# Side-chain swaps in an antibody Fv modelled against a HicA family toxin

The starting design was a 234-residue antibody Fv directed at a bacterial HicA family toxin from a type II toxin-antitoxin system. All structures and binding outcomes here were computed predictions, not experimental measurements.

Target: MPVTYDQFRQVLRKLGYELVRSRKHETWRLKLPDGTERTVRVSHQHGRDIPPPIFAEMLRQAGMTRDEFERWRRDP

Starting design: VH: QVQLVQSGAEVKKPGASVKVSCKASGYTFGVYLMHWVRQAPGQGLEWIGYIYLVLRIPYYNQKFKNRVTMTRDTSTSTAYMELSRLRSEDTAVYYCARGILGPSTGFYSMDIWGQGTTLTVSS VL: DIQMTQSPSSLSASVGDRVTITCKASQSLTKDGYNGLNWYQQKPGKAPKLLIYAGSNLESGVPSRFSGSGSGTDFTLTISPVQAEDFATYYCQQTYKLPSTFGAGTKLELK

Predicted complex (target, then binder):
């Protein structure tokens, strides 16, 4: 099933990411107490489906598999 | 509601290992650190470490060096802390606690705590 | 490691009193206007309960008679007015730097 940009944002929020910059793209950042950081670049799109190559790259940036994403999406 | 339920009391001999479980129930989402904290009898709180549950990235207080391991079973929403090479001074109540990350700093608070697991290490 | 010096170690109060507990860090806990310091309440045989996070923010469900203030190295928990259920031990915790460390605790006793 296709995933929208807003659905991906919802998962990022659940995981503790915070929107820290909004220019050309949104930059979502996760900062752990040990100083580890991850960032995910998100297009300004909202309800549109994420193209498969872009979705794969967003998953890689977030450090999760498609299956992990689906589990977090279903978690209330 | 989110609840953390820990495994029962343990009695161990020096040199043994213990593995304490911490099962999350209710709604579980948002920022996920699982911290472990202990409290020796009549003493204060001592932070052991955390695991970032999503990516299984742990950080341990160096005081415990190579004696502690923190893991998670995602299928059961259960976190574990294993402490090896036990000593009598490891006698304490061990707590798990959910960590909430603050905005853009890496700072956190521990808003939901398990009930504690009493570990007694004696010959 | 950041040392947390909490004072007093114990104090006695009556219901209705104003109580102040202090926590001093061996280095600043402030970064970009945020404070890496929390306050917890613990009653005998119970897990700690979060009261105040990030120096001054009241945790949801905690009565407004609890307040936190301070920045840098010096932080204060104030209870005013003290109620019967507030007799407990209070801990500060810094989360500015790993390993996280707690103060030694302040026992609030009924006078």
């Amino acid at each position: 099933m296709p995933v929208t940009y807003d659905q991906f944002r919802q998962v990022l929020r659940k995981l503790g990411y915070e929107l820290v910059r909004s220019r050309k793209h949104e930059t979502w950042r996760l900062k752990l107490p040990d100083g580890t950081e991850r960032t995910v670049r998100v297009s300004h799109q909202h309800g549109r489906d994420i193209p498969p190559p872009i979705f794969a790259e967003m998953l890689r940036q977030a450090g999760m598999t498609r299956d992990e994403f689906e589990r977090w999406r279903r978690d209330p | 509601q989110v609840q953390l339920v820990q495994s029962g009391a343990e009695v161990k001999k020096p040199g043994a290992s213990v593995k304490v479980s911490c099962k999350a129930s209710g709604y579980t989402f948002g920022v996920y650190l699982m911290h472990w904290v202990r409290q020796a009898p009549g003493q204060g709180l001592e932070w052991i470490g955390y695991i970032y549950l999503v990516l299984r990235i742990p950080y341990y207080n160096q005081k415990f060096k190579n004696r502690v391991t923190m893991t998670r079973d995602t299928s059961t929403s259960t976190a574990y802390m294993e402490l090896s090479r036990l000593r009598s001074e490891d006698t304490a109540v061990y707590y798990c606690a959910r960590g909430i990350l603050g905005p853009s700093t890496g700072f956190y608070s521990m808003d939901i705590w398990g009930q504690g697991t009493t570990l007694t290490v004696s010959s | 490691d950041i040392q947390m010096t909490q004072s007093p170690s114990s104090l006695s109060a009556s219901v209705g009193d104003r109580v102040t507990i202090t926590c001093k860090a061996s280095q600043s806990l402030t970064k970009d206007g945020y404070n890496g310091l929390n306050w917890y309440q613990q009653k005998p045989g119970k897990a700690p309960k979060l009261l105040i996070y990030a120096g001054s923010n009241l945790e949801s469900g905690v009565p407004s008679r609890f307040s936190g203030s301070g920045s840098g190295t010096d932080f204060t928990l104030t209870i005013s007015p003290v109620q019967a259920e507030d007799f407990a031990t209070y801990y500060c915790q810094q989360t500015y730097k790993l390993p996280s460390t707690f103060g030694a605790g302040t026992k609030l006793e009924l006078k």

Residues were numbered sequentially along each chain. The Fv gathered around the target loop bearing P33 and D34. Heavy-chain L33, Y50, L101 and Y108 surrounded the proline, heavy-chain Y59 lay against the aspartate, and light-chain L98 touched both. Heavy-chain Y52 and V54, in CDR-H2, covered a hydrophobic patch formed by target L15, L30, L32 and W72. Each mutant was built from and compared with the template, the best design up to that point.

## Heavy-chain Y to F at position 50 and Y to L at position 108

With these swaps, predicted association with the target deteriorated sharply. Both tyrosines had rested on target P33, and Y50 had hydrogen-bonded to the backbone of target D34, which phenylalanine cannot do. No reliable pose emerged, and neither swap could be blamed individually.

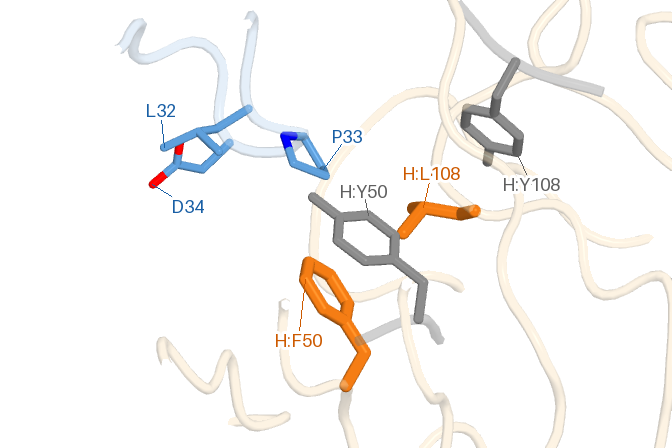
Heavy-chain swaps to F50 and L108 near target L32, P33 and D34, with old side chains gray, new ones orange and target residues blue. Here and below, any dashes link polar atoms that lie close in one sampled model; some don't hold up in repeat predictions, and the text doesn't count them.

## Heavy-chain V to D at position 54

The computed effect of this swap was reduced target engagement. Valine had lain against target L15 and W72, whereas the mutant could not be placed with confidence. Burying a carboxylate on that nonpolar surface was probably costly.

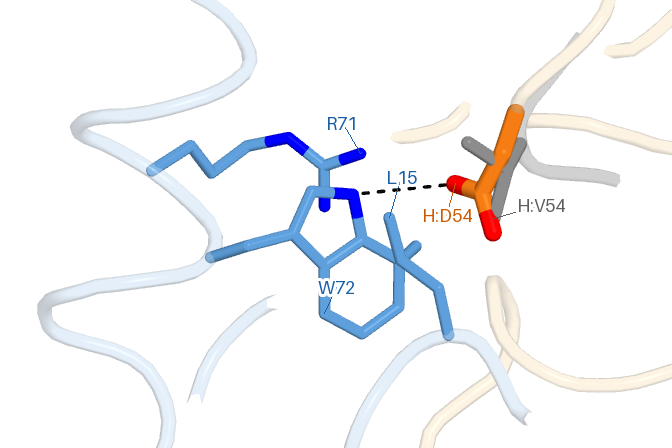
The heavy-chain swap to D54 near target L15, R71 and W72.

## Heavy-chain Y to G at position 108 and light-chain L to M at position 98

Together, these changes decreased expected affinity. Both original residues had contacted target P33, and the mutant's pose was uncertain. Glycine removed an aromatic ring and may have loosened CDR-H3, although its effect was not isolated.

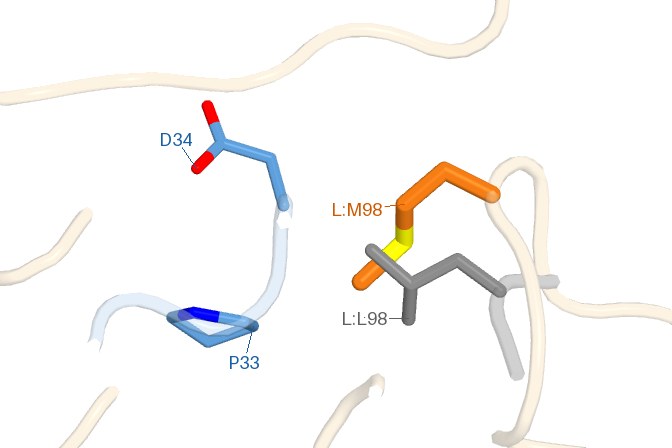
The light-chain swap to M98 near target P33 and D34.

## Heavy-chain G to Q at position 106 and light-chain L to V at position 98

This pair greatly weakened predicted binding and left no dependable pose. Heavy-chain G106 had grazed target K31, L32 and P33, where glutamine may have lacked room. The shorter valine may also have fallen short of target P33 and D34.

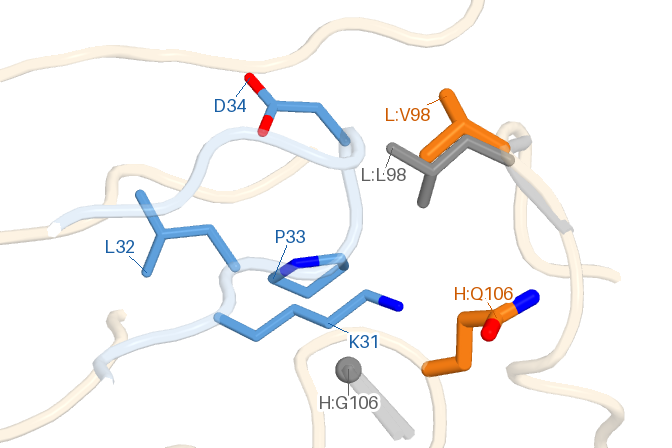
Swaps to heavy-chain Q106 and light-chain V98, overlaid on the template pose, near target K31, L32, P33 and D34.

## Heavy-chain Y to H at position 50 and light-chain K to Q at position 31

For this mutant, modelled affinity fell relative to the template. Glutamine removed a positive charge close to the target's own K31, yet the pose was unresolved. Any benefit was perhaps outweighed if the smaller histidine missed tyrosine's contacts with target P33 and D34.

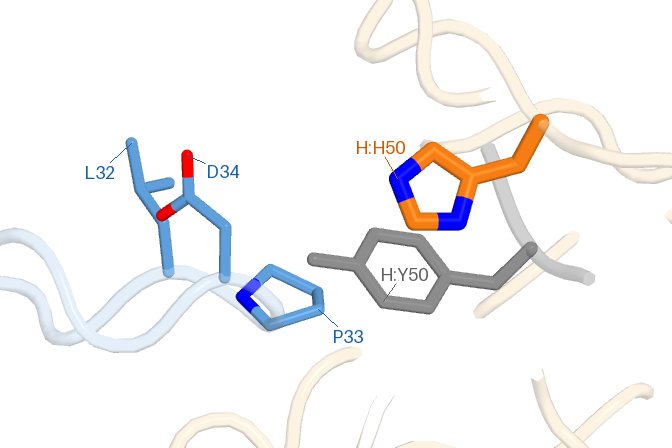
The heavy-chain swap to H50 near target L32, P33 and D34.

## Heavy-chain T to D at position 28 and S to E at position 104

With both swaps, association appeared to deteriorate in the model. T28 had brushed target D75, and S104 had hydrogen-bonded to target E18. Placing acids beside acids plausibly caused repulsion, though no trustworthy pose confirmed it.

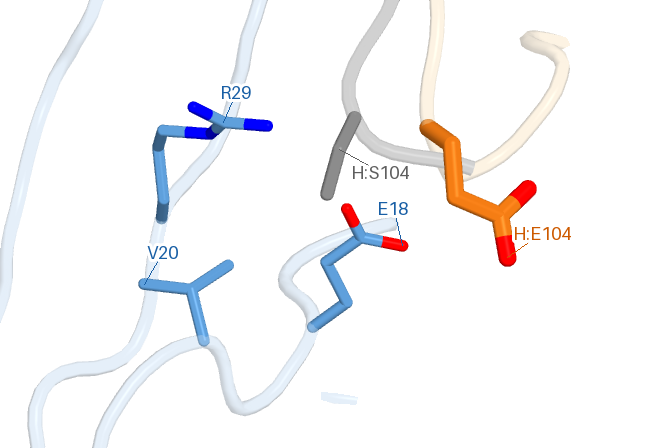
The heavy-chain swap to E104 near target E18, V20 and R29.

## Heavy-chain G to F at position 30 and Y to V at position 52

The predicted effect was poorer engagement, without a settled pose. G30 had lacked a stable contact, but Y52 had covered target L30 and L32 and hydrogen-bonded to the backbone of target L15. Valine offered neither that reach nor a hydroxyl, and the bulky phenylalanine may also have contributed.

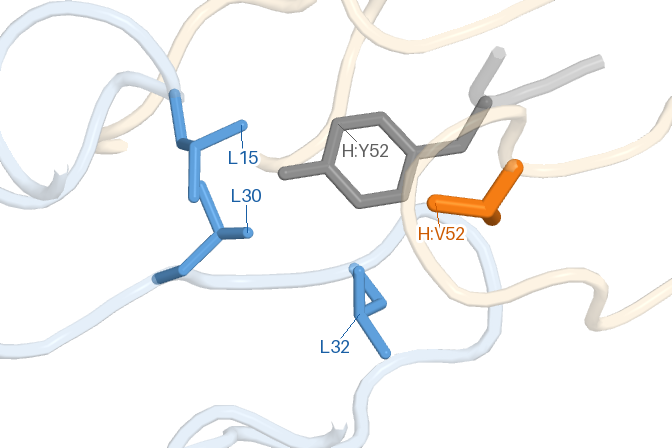
The heavy-chain swap to V52 near target L15, L30 and L32.

## Heavy-chain Y to W at position 52

This change decreased computed affinity, and the mutant could not be positioned reliably. Aromatic character alone was apparently insufficient, since the larger indole probably could not combine tyrosine's packing with its hydrogen bond to target L15.

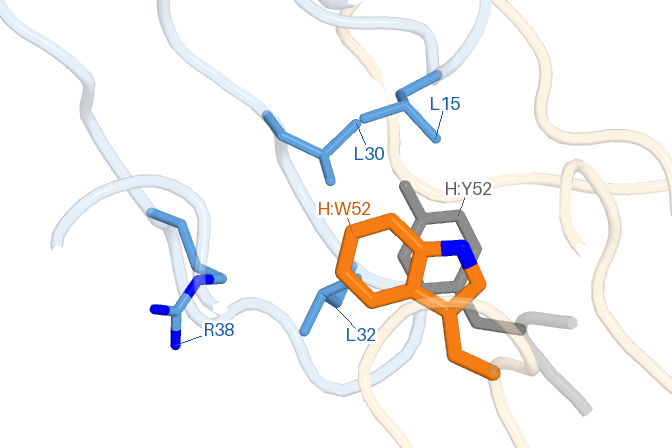
The heavy-chain swap to W52 near target L15, L30, L32 and R38.

## Heavy-chain V to P at position 54 and light-chain L to M at position 98

These swaps greatly improved predicted binding, and both entered the template. Each kept its predecessor's partners: target L15 and W72 for proline, and target P33 and D34 for methionine. Elsewhere, heavy-chain Y50 gained packing and a further hydrogen bond with target D34, and heavy-chain R56 formed a salt bridge with target E68.

Proline may have stiffened CDR-H2 in a suitable shape while flexible methionine adapted to the target loop. Neither was tested alone, however, and the same methionine had earlier appeared in a poorer mutant.

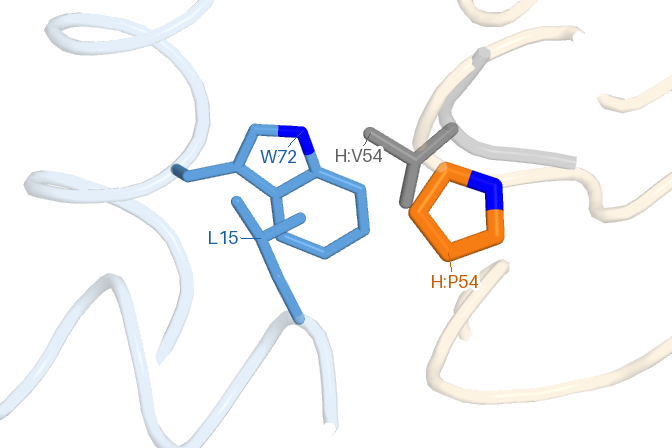
The heavy-chain swap to P54 near target L15 and W72.

## Heavy-chain G to L at position 30 and V to L at position 31

For the double-leucine mutant, expected affinity fell. G30 had skimmed target W72 and V31 had rested on target G16, whereas both leucines pressed against the tryptophan. The added bulk may have crowded or reshaped CDR-H1.

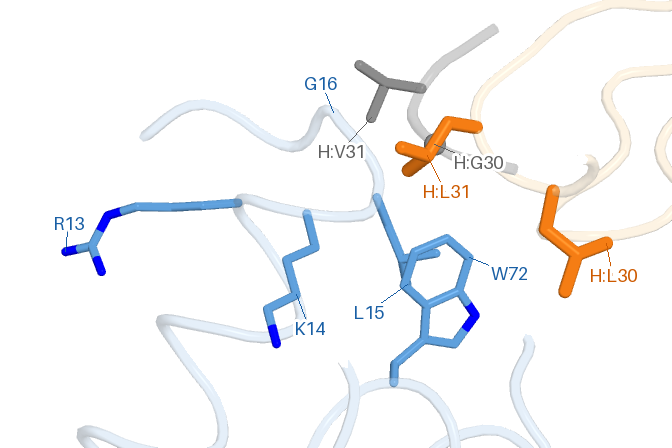
Heavy-chain swaps to L30 and L31 near target L15, G16 and W72.

## Heavy-chain Y to Q at position 52 and Y to K at position 59

With these replacements, modelled association deteriorated severely, and no credible pose remained. Y52 had engaged target L15, L30 and L32, and Y59 had flanked target D34. Lysine could in principle pair with that aspartate, but flexible polar chains apparently could not replace both rings.

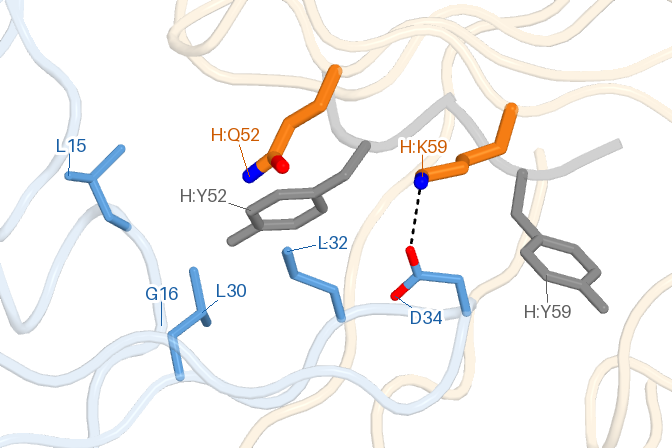
Heavy-chain swaps to Q52 and K59 near target L15, L30, L32 and D34.

## Heavy-chain T to H at position 105 and M to F at position 110

Computed engagement was comparable to that of the template, which was retained. Neither original residue had contacted the target consistently. Histidine only grazed target E18 and phenylalanine found no lasting partner, suggesting peripheral positions.

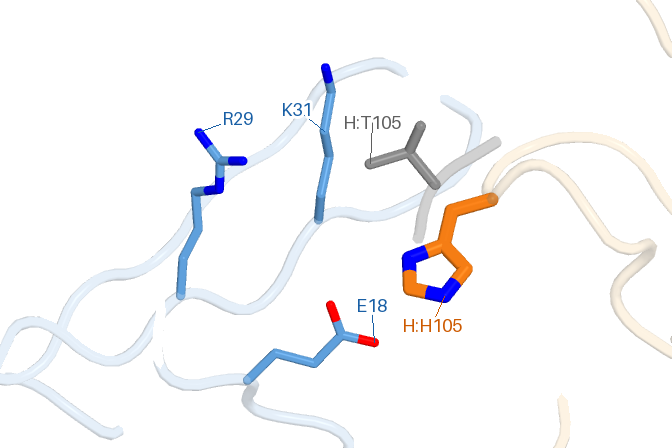
The heavy-chain swap to H105 near target E18, R29 and K31.

## Heavy-chain G to P at position 30 and light-chain M to Q at position 98

The combined change decreased predicted affinity. Proline lost glycine's faint contact with target W72, while glutamine still lay against target P33 and D34. Heavy-chain R72 also came near the like-charged target R71. Repulsion, backbone restriction or glutamine's polarity could each have contributed.

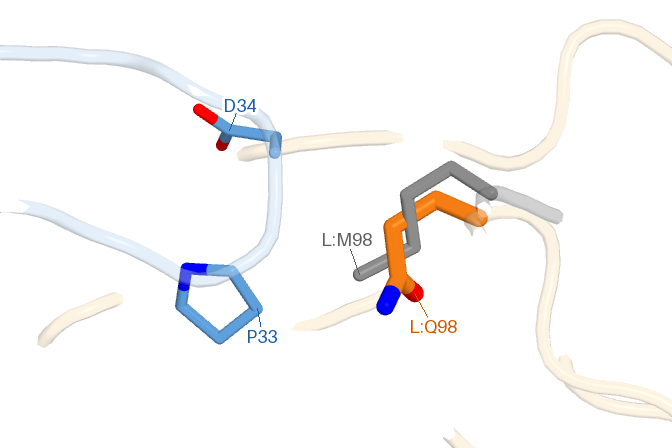
The light-chain swap to Q98 near target P33 and D34.

## Heavy-chain P to H at position 54

This swap greatly weakened modelled binding. Histidine kept target L15, traded target W72 for M64, and hydrogen-bonded to the backbone of target A62. Heavy-chain T28 and L55 gained contacts, but heavy-chain Y50 lost packing and a hydrogen bond with target D34, and heavy-chain I57 left target L32. The larger ring seemingly shifted the Fv away from more valuable interactions.

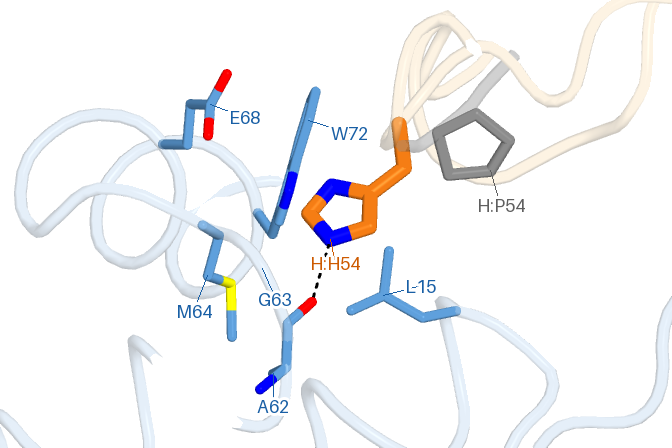
The heavy-chain swap to H54 near target L15, A62, M64 and W72.

## Heavy-chain I to P at position 100

For this mutant, predicted affinity rose, and it became the template. Neither isoleucine nor proline touched the target persistently, but heavy-chain F107 replaced Y108 against target P33. The benefit was presumably indirect, with proline constraining the shape of CDR-H3.

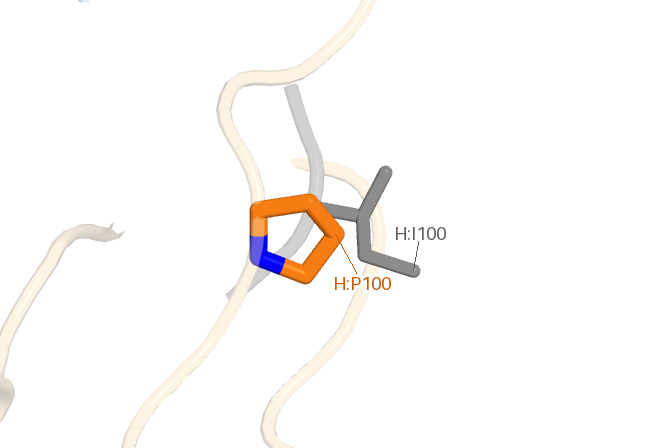
The heavy-chain swap to P100, with no target residue near enough to draw.

## Heavy-chain F to S at position 29 and S to K at position 104

With these swaps, computed association seemed to hold, and the template was kept. Serine lightly touched target W72 and D75, where F29 had made no regular contact. Position 104 went from brushing target K31 to lying against target E18, perhaps offsetting the loss of heavy-chain F107 from target P33.

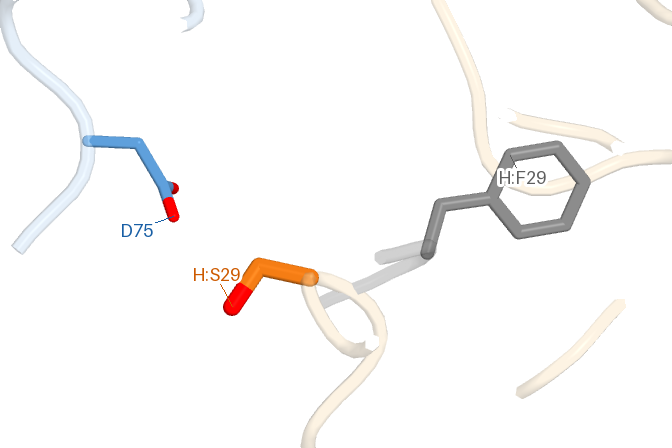
The heavy-chain swap to S29 near target D75.

## Heavy-chain S to K at position 104 and light-chain G to A at position 55

The predicted effect on engagement was negligible, and neither swap was adopted. This time lysine found no stable partner, and light-chain position 55 still had none. Heavy-chain L101 met target L32, and heavy-chain Y108 replaced F107 on target P33, suggesting that either ring could serve there.

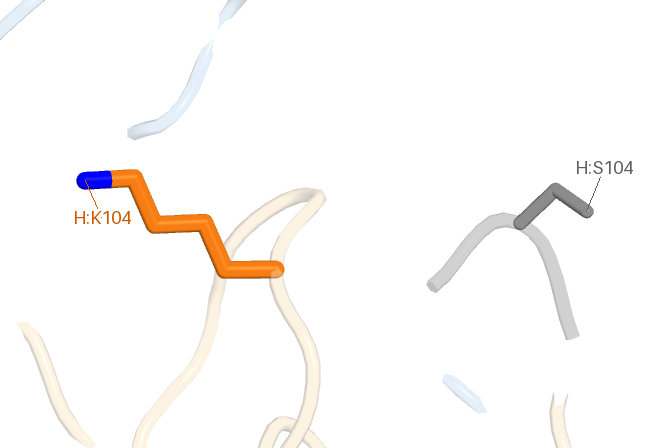
The heavy-chain swap to K104, with the template overlaid on the new pose and no target residue near enough to draw.

## Heavy-chain L to I at position 55

This change decreased expected affinity. Leucine had loosely bordered a broad target surface including L15, Y17, R38 and M64, whereas isoleucine settled on L15. Heavy-chain P54 gained a backbone hydrogen bond to target W72, but heavy-chain V31 left target L15 and heavy-chain R56 lost its salt bridge with target E68. Branching nearer the backbone may have repositioned CDR-H2.

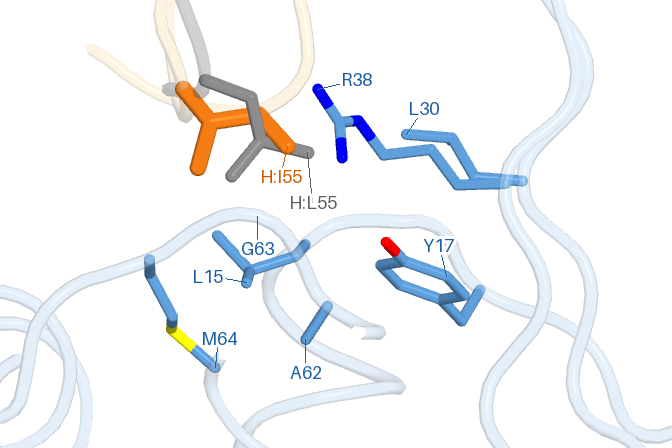
The heavy-chain swap to I55 near target L15, Y17, L30, R38 and M64.

## The final design

The best design carried heavy-chain V to P at position 54, heavy-chain I to P at position 100 and light-chain L to M at position 98. Its predicted binding was far better than that of the starting design, and its interface was modelled with moderate confidence.

Final design: VH: QVQLVQSGAEVKKPGASVKVSCKASGYTFGVYLMHWVRQAPGQGLEWIGYIYLPLRIPYYNQKFKNRVTMTRDTSTSTAYMELSRLRSEDTAVYYCARGPLGPSTGFYSMDIWGQGTTLTVSS VL: DIQMTQSPSSLSASVGDRVTITCKASQSLTKDGYNGLNWYQQKPGKAPKLLIYAGSNLESGVPSRFSGSGSGTDFTLTISPVQAEDFATYYCQQTYKMPSTFGAGTKLELK

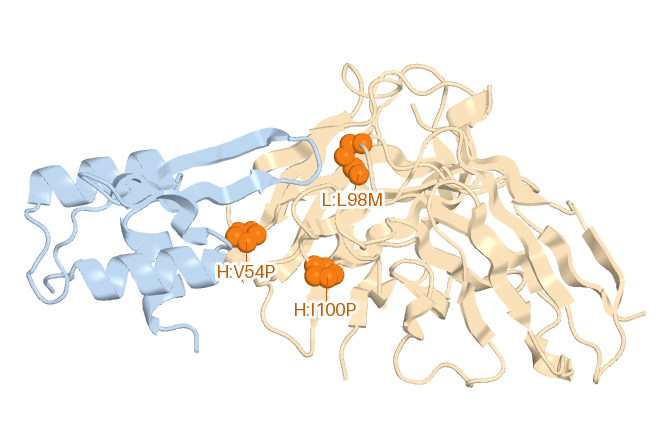
The final complex, with the target pale blue, the Fv pale orange and side chains differing from the start as orange spheres.

## What the predictions favored

At target P33 and D34, the predictions favored an aromatic and nonpolar enclosure, supplied by heavy-chain L33, Y50, Y59 and F107 or Y108, together with light-chain M98. Heavy-chain Y50 also provided hydrogen bonds to the aspartate.

On the hydrophobic patch, they favored tyrosine at heavy-chain position 52 and a compact nonpolar residue at 54, supported by heavy-chain V31 and I57. Heavy-chain R56 and R72 complemented target E68. Loop shape also appeared to matter, with proline preferred to isoleucine at heavy-chain position 100 and leucine to isoleucine at 55.

In the heavy chain, single swaps argued against an acid or a bulky polar ring at position 54 and against tryptophan at 52. Paired swaps argued, less directly, against removing interface tyrosines, enlarging heavy-chain G30 or G106, and placing acids beside target E18 or D75. New contacts did not improve predicted binding when they came at the expense of the interactions with target D34 or E68.